The target is a peroxiredoxin family protein from the Asgard group, and the sequence used may be just one domain of it. Its binding site spans loops and short stretches of helix, mixing acidic side chains with hydrophobic ones. All the structures and binding outcomes described here were computed, and none was measured.

Target sequence: MSDDSKSDSQQPLNVGDPAPDFHLMASDNAECDLSDLKGEVVVLVFFSETFSEYTTEQVKMFAKLHRSLKRDHVNVIGVVTEPMTTIDTLVDEEQVPFRILCDFDRVVVQEFGVLAQHIDGLTMVPRPSVFVIDKRGVIIYRWLGEDHEIQPDIEEIAQVARAAL

Starting binder sequence: SESEESEESEEDYELLMKAKQALIKAFKDDEISKLEFLRDANKIMKAYYKKQGKPASPEERDALYAVLFEVIKEKRAQ

Co-folded model of the target and the binder:
Amino acid sequence: MSDDSKSDSQQPLNVGDPAPDFHLMASDNAECDLSDLKGEVVVLVFFSETFSEYTTEQVKMFAKLHRSLKRDHVNVIGVVTEPMTTIDTLVDEEQVPFRILCDFDRVVVQEFGVLAQHIDGLTMVPRPSVFVIDKRGVIIYRWLGEDHEIQPDIEEIAQVARAAL
Amino acid sequence: SESEESEESEEDYELLMKAKQALIKAFKDDEISKLEFLRDANKIMKAYYKKQGKPASPEERDALYAVLFEVIKEKRAQ
């Protein structure tokens, strides 16, 4: 009767998959539900950790993306699996203009299939990844990082997000 | 050999502790920013665990940050 043995550890979601809903706390204790963002395009970014040069580069890249797309009502949203204290500190120190959500229990990273057992000296962290989710809640773009050296193509992400408006 | 591995591990830990104390002093002396302090401390911890043949666990990373935030709190109280 058990049918769950076929669903392995979650594989990364693909283009065309519905994005799972989530309910996470954001910086400053605001809650964020993906279902509340239906009708708007979402750029969902998974960061492996908060305090690294790689993440600092990502935050700056996505801050610029956020500012360029804010008037189009595109939501840039980050996700980490570290405590709220680290998130709040990062947001304050880097003046991060987009929300970063706390997936401490790793439910969302597992549902998206981006939880890495081991990556670049870390265990049980999100692999670097980006999903663009259209107004219907469908994944229309994904980028999956394999290490902490290569960054995603920000111009490509911007083009995909704009095309989905 | 076990003896050489044990001595190397103790030397690595002592080097880690010296590096951490140097970062704490640099931060308290305003030689590096809070963000530089947090990033550099994380970097040396990851290098230590990588050399020990295992990555840092989530619990080890959380414990590191708790220590670093206490240092930040102490500096603010000065």

The 78-residue minibinder faced the site with its second and third helices and the loop between them. Each candidate was made from, and compared with, the best design so far, called the parent. Replacements are always in the binder.

The first candidate combined Arg39 to Phe with Tyr65 to His, and its predicted binding was weaker. In the second helix, Arg39 had formed a salt bridge with target Glu94 and a hydrogen bond to target Thr56; phenylalanine could only pack. In the third helix, His65 kept target Phe51 but traded packing on target Thr86 for a hydrogen bond to target Glu82. Either change could have been responsible.

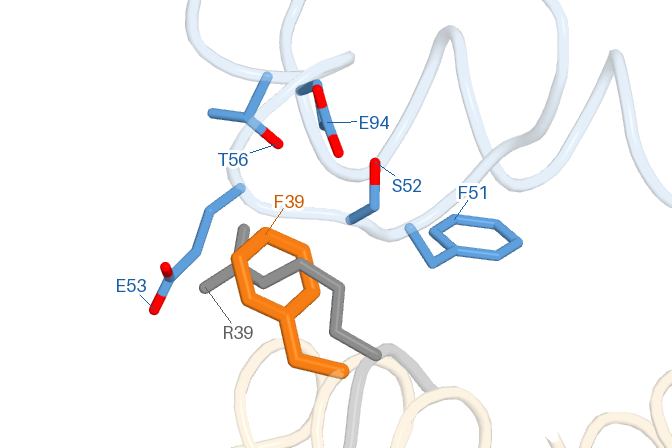
Arg39 to Phe near target Phe51, Thr56 and Glu94, with the old side chain gray, the new one orange and target residues blue. Dashes in these pictures mark polar contacts in a single prediction; the text goes by what most predictions agree on, which may be fewer bonds.

With Leu35 to Phe and Pro58 to Met, the binder's modelled hold was essentially unchanged. Phe35, in the second helix, reached target Thr89 and Leu90 but left Glu94. Met58, in the third, kept proline's packing on target Arg106 and Met124 and added a backbone hydrogen bond. Binder Lys34 lost its salt bridge to target Glu93, so gains and losses may have cancelled.

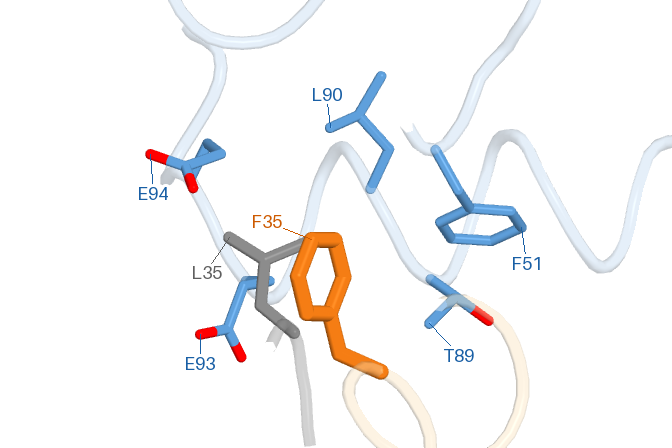
Leu35 to Phe near target Phe51, Thr89, Leu90 and Glu93.

Modelling suggested that Arg39 to Lys with Ala56 to Ile tightened binding. Lysine kept the hydrogen bond to target Thr56 while moving the salt bridge from target Glu94 to Glu53. In the binder's loop, Ala56 had made a backbone hydrogen bond with target Gly121. Ile56 retained it, added backbone bonding to target Thr123 and laid its larger hydrophobic side chain against Leu122. Both replacements were carried forward, with the credit undivided.

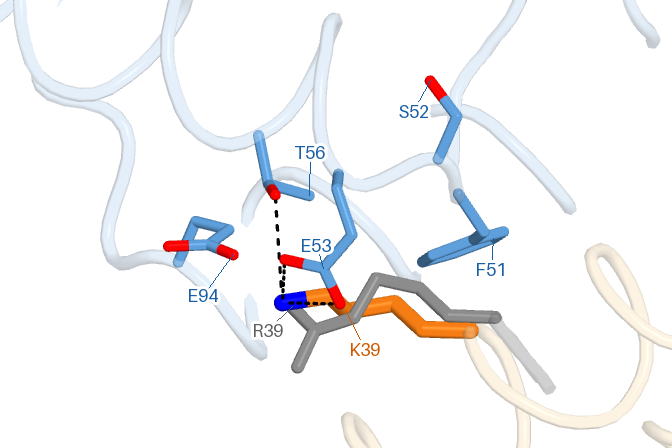
Arg39 to Lys near target Glu53, Thr56 and Glu94.

The candidate with Leu35 to Ile and Ser57 to Thr was predicted to bind about as strongly as this new parent. Isoleucine, an isomer of leucine, covered the same target residues, Phe51, Glu93 and Glu94. Loop position 57 only grazed target Thr123 with either side chain.

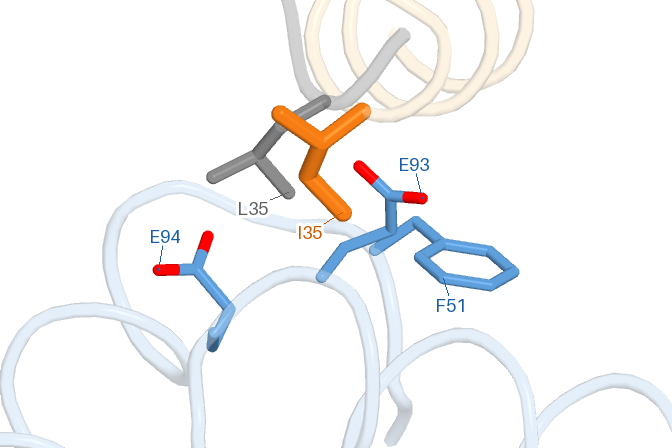
Leu35 to Ile near target Phe51, Glu93 and Glu94.

Lys39 to Val with Tyr65 to Val made a roughly equivalent binder in the predictions. Val39 still packed against target Phe51 and Glu53 but had no salt bridge or hydrogen bond, and Val65 only brushed Phe51. New contacts from binder Lys46 to target Glu49 and Asp120 may have compensated. Neither the charge at 39 nor the ring at 65 appeared indispensable.

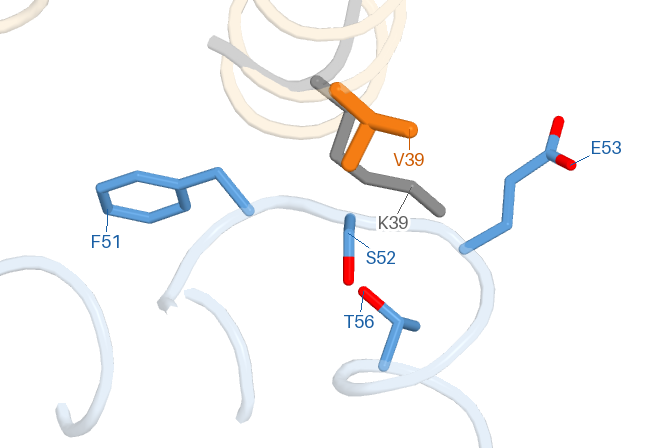
Lys39 to Val near target Phe51, Glu53 and Thr56.

Lys39 to Pro with Pro58 to Val reduced predicted binding sharply. The complex could not be modelled reliably, leaving no new contacts to interpret. Proline lacks the backbone hydrogen that helical bonding needs, so at position 39 it plausibly disrupted the second helix, though valine at 58 may also have contributed.

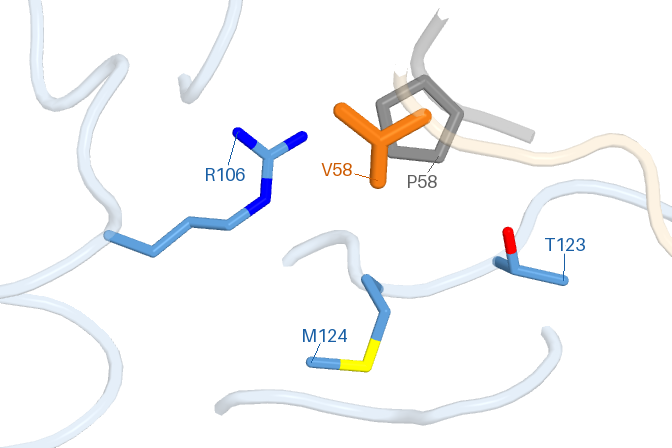
Pro58 to Val near target Arg106, Thr123 and Met124.

With Lys46 to Ala and Tyr65 to Ser, the computed hold was much weaker. Lys46, in the second helix, had bridged target Glu49 and Asp120, whereas alanine made no lasting contact. Ser65 lost tyrosine's packing on target Phe51, and binder Lys39 and Asn42 also lost contacts. Since valine had been tolerated at 65, the missing lysine was a reasonable suspect, although small, polar serine may have cost more than valine.

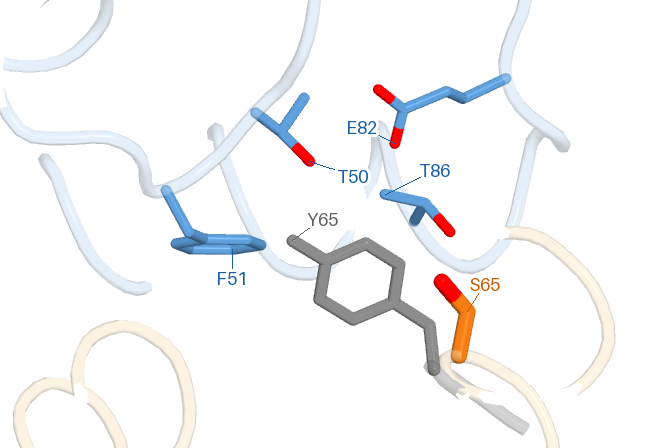
Tyr65 to Ser near target Phe51, Glu82 and Thr86.

The modelled complex suggested that Lys34 to Asp with Lys46 to Leu loosened binding. Asp34, in the second helix, turned a salt bridge with target Glu93 into a meeting of two negative charges. Leu46 packed on target Gly121 and Leu122 but surrendered both of lysine's salt bridges. Each replacement made the binder less positive beside acidic residues, which probably hurt.

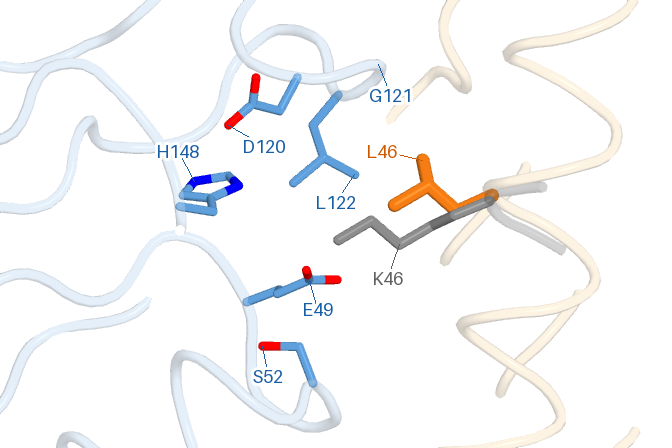
Lys46 to Leu near target Glu49, Asp120, Gly121 and Leu122.

The candidate with Leu35 to Arg and Ile56 to Thr was expected to bind less strongly than the parent. Arg35 gained salt bridges with target Glu93 and Glu94 but gave up Phe51. The binder's new Thr56 kept the backbone pairing with target Gly121 and Thr123 but no longer packed on Leu122. Binder Lys46 also lost its bridge to target Asp120. The added polar contacts apparently did not repay these losses.

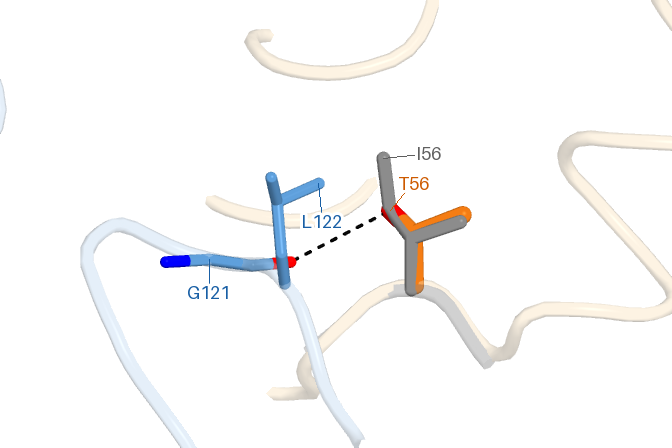
Ile56 to Thr near target Gly121 and Leu122.

Leu38 to Ser with Lys39 to Pro made a far poorer predicted binder, for which no trustworthy binding arrangement emerged. Leu38, in the second helix, had rested on target Phe51, a role ill suited to serine. Proline at 39 had now given this result with two different partners, strengthening the suspicion that it damaged the helix.

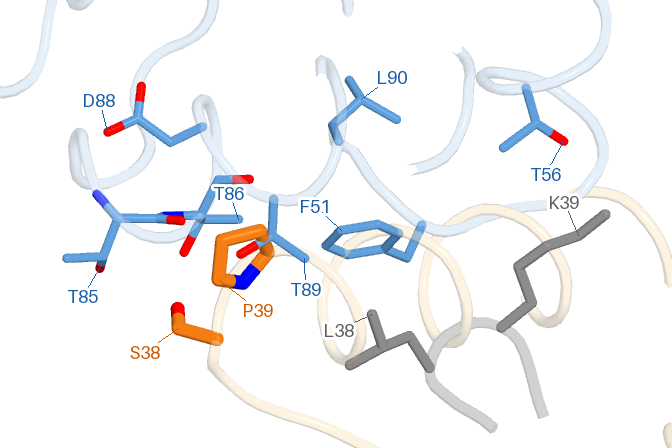
Lys39 to Pro and Leu38 to Ser, laid onto the parent's pose, near target Phe51, Thr86 and Thr89.

Lys34 to Ala with Arg61 to Ser improved predicted binding. Ala34 gave up the salt bridge to target Glu93. In the third helix, Arg61 had bridged target Glu49 and Glu82 and packed on Leu122, while serine merely skimmed Glu82. Binder Asn42, Lys43 and Ile56 gained packing on target Ser52, Glu53 and Gly121, respectively, though Lys39 and Asn42 each lost a contact with Phe51. Shorter side chains may have let the surfaces settle differently, but the contacts did not clearly explain the gain. This candidate became the parent.

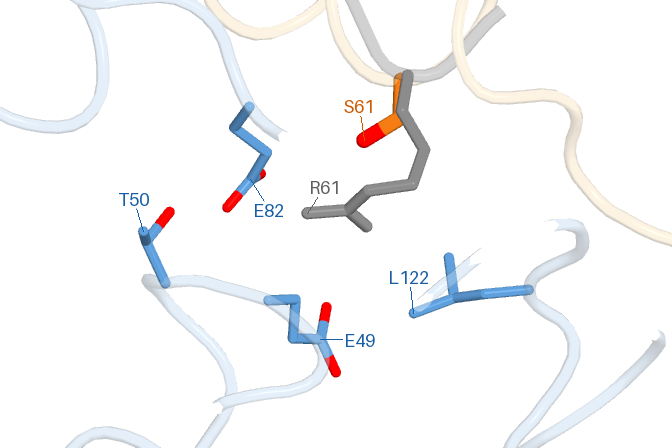
Arg61 to Ser near target Glu49, Glu82 and Leu122.

With Tyr49 to Phe and Ser57 to Thr, the predicted hold stayed about the same. Position 49, in the binder's second helix, had no persistent target contact with or without its hydroxyl, and 57 remained at the fringe of target Thr123.

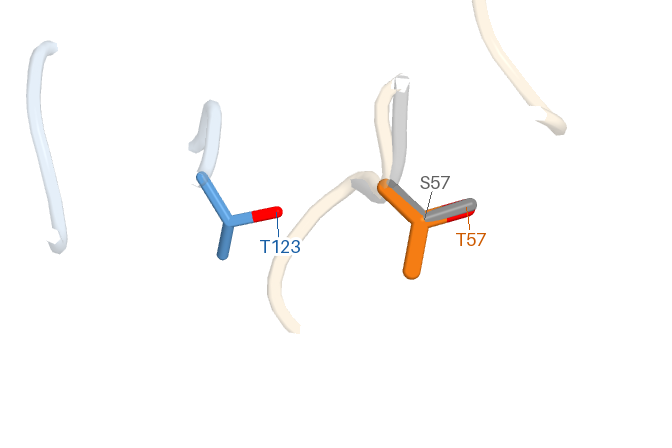
Ser57 to Thr beside target Thr123.

Modelling suggested that Leu35 to Ile with Leu64 to Phe left binding much as it was. Ile35 preserved leucine's contacts, and position 64, in the third helix, did not engage the target even with a ring.

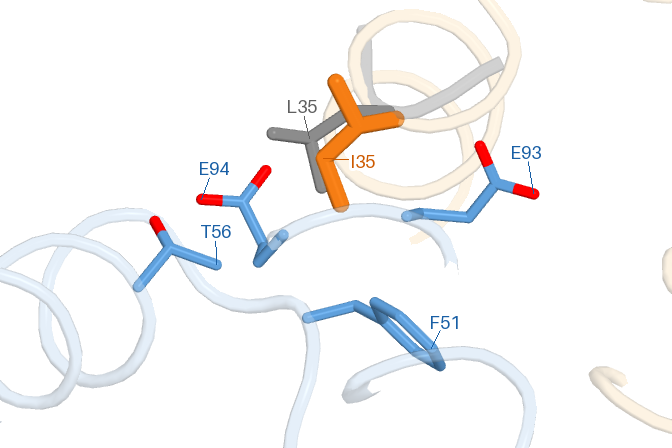
Leu35 to Ile beside target Phe51, Thr56, Glu93 and Glu94.

The candidate with Leu35 to Ile and Gln52 to Leu was predicted to bind about as well as the parent. Position 35 packed as before, while binder position 52, in the second helix, found no regular partner on the target, whether polar or hydrophobic.

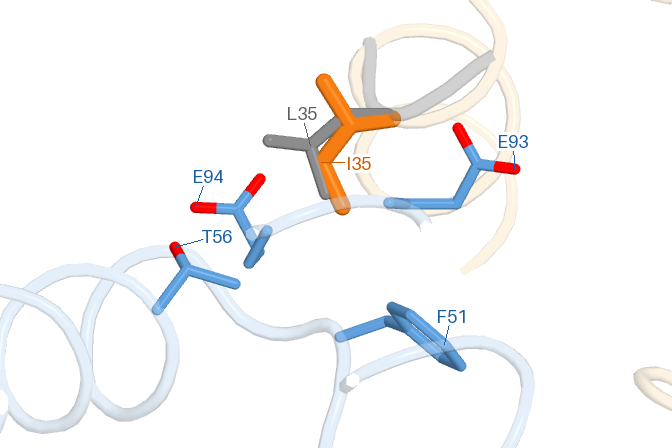
Leu35 to Ile with target Phe51, Glu93 and Glu94 nearby.

Ser33 to Thr with Ser57 to Thr gave a comparable binder in the model. Each added a methyl group to a loop residue, but 33 stayed clear of the target and 57 still hardly reached target Thr123.

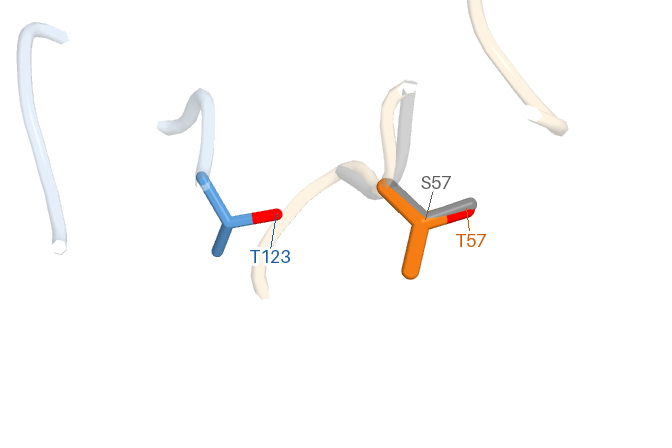
Ser57 to Thr next to target Thr123.

Leu35 to Ile with Asp62 to Ile did essentially nothing to predicted binding. In the third helix, Asp62 had packed on target Pro83 while sitting near the like charge of Glu82. Ile62 removed that repulsion and added target Phe104, but binder Ile56 lost its packing on target Gly121, perhaps offsetting the benefit.

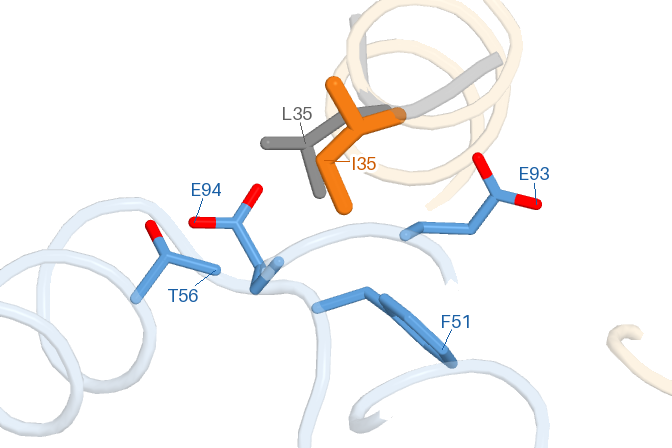
Leu35 to Ile facing target Phe51, Glu93 and Glu94.

With Ser3 to Glu and Leu35 to Ile, the computed hold was about level with the parent's. Position 3, near the binder's amino terminus, made no sustained target contact, and isoleucine again stood in for leucine.

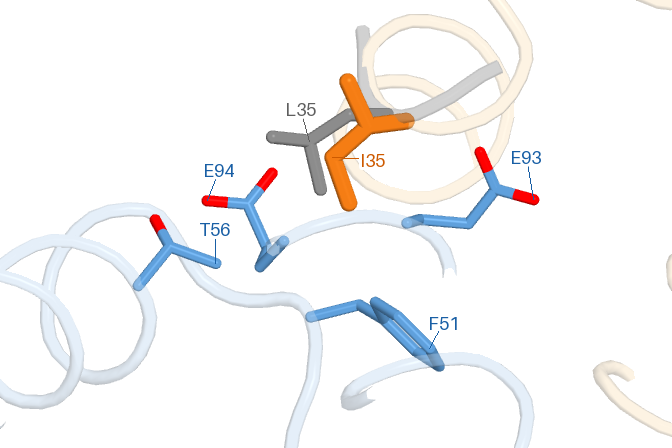
Leu35 to Ile alongside target Phe51, Glu93 and Glu94.

The best design overall carried Lys34 to Ala, Arg39 to Lys, Ala56 to Ile and Arg61 to Ser. It was predicted to bind better than the start, with a confidently modelled interface.

Final binder sequence: SESEESEESEEDYELLMKAKQALIKAFKDDEISALEFLKDANKIMKAYYKKQGKPISPEESDALYAVLFEVIKEKRAQ

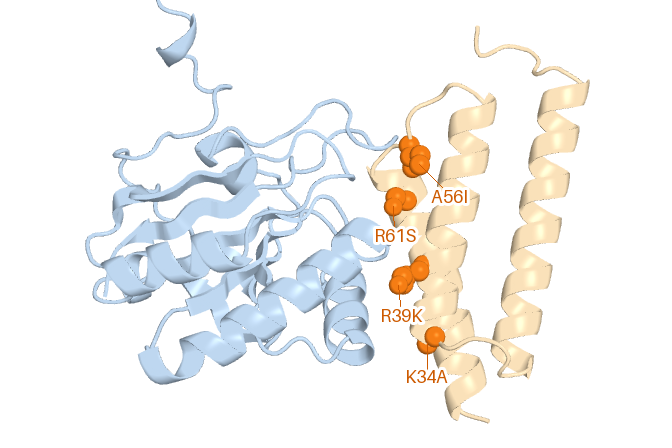
The whole final complex, with the target pale blue, the binder pale orange and side chains that differ from the start as orange spheres.

For this target, the predictions favor hydrophobic cover around its Phe51, supplied by binder Leu35, Leu38, Tyr65 and Phe69, with isoleucine serving equally well at 35. They favor positive charge facing the acidic residues nearby, particularly binder Lys46 against target Glu49 and Asp120. Binder Lys39 and Lys43 paired with target Glu53, although valine was tolerated at 39. They also favor a binder loop that pairs its backbone with target Gly121 and Thr123 and places a hydrophobic side chain, Ile56, on target Leu122. Small residues suited binder positions 34 and 61 when introduced together, so not every salt bridge was worth keeping.

Because replacements came in pairs, the cautions are inferences. The predictions argue chiefly against proline at binder position 39 and against removing Lys46, and more tentatively against an acid at 34, arginine at 35, or polar replacements at 38, 56 and 65. The replacements tried at positions with little or no target contact made little predicted difference.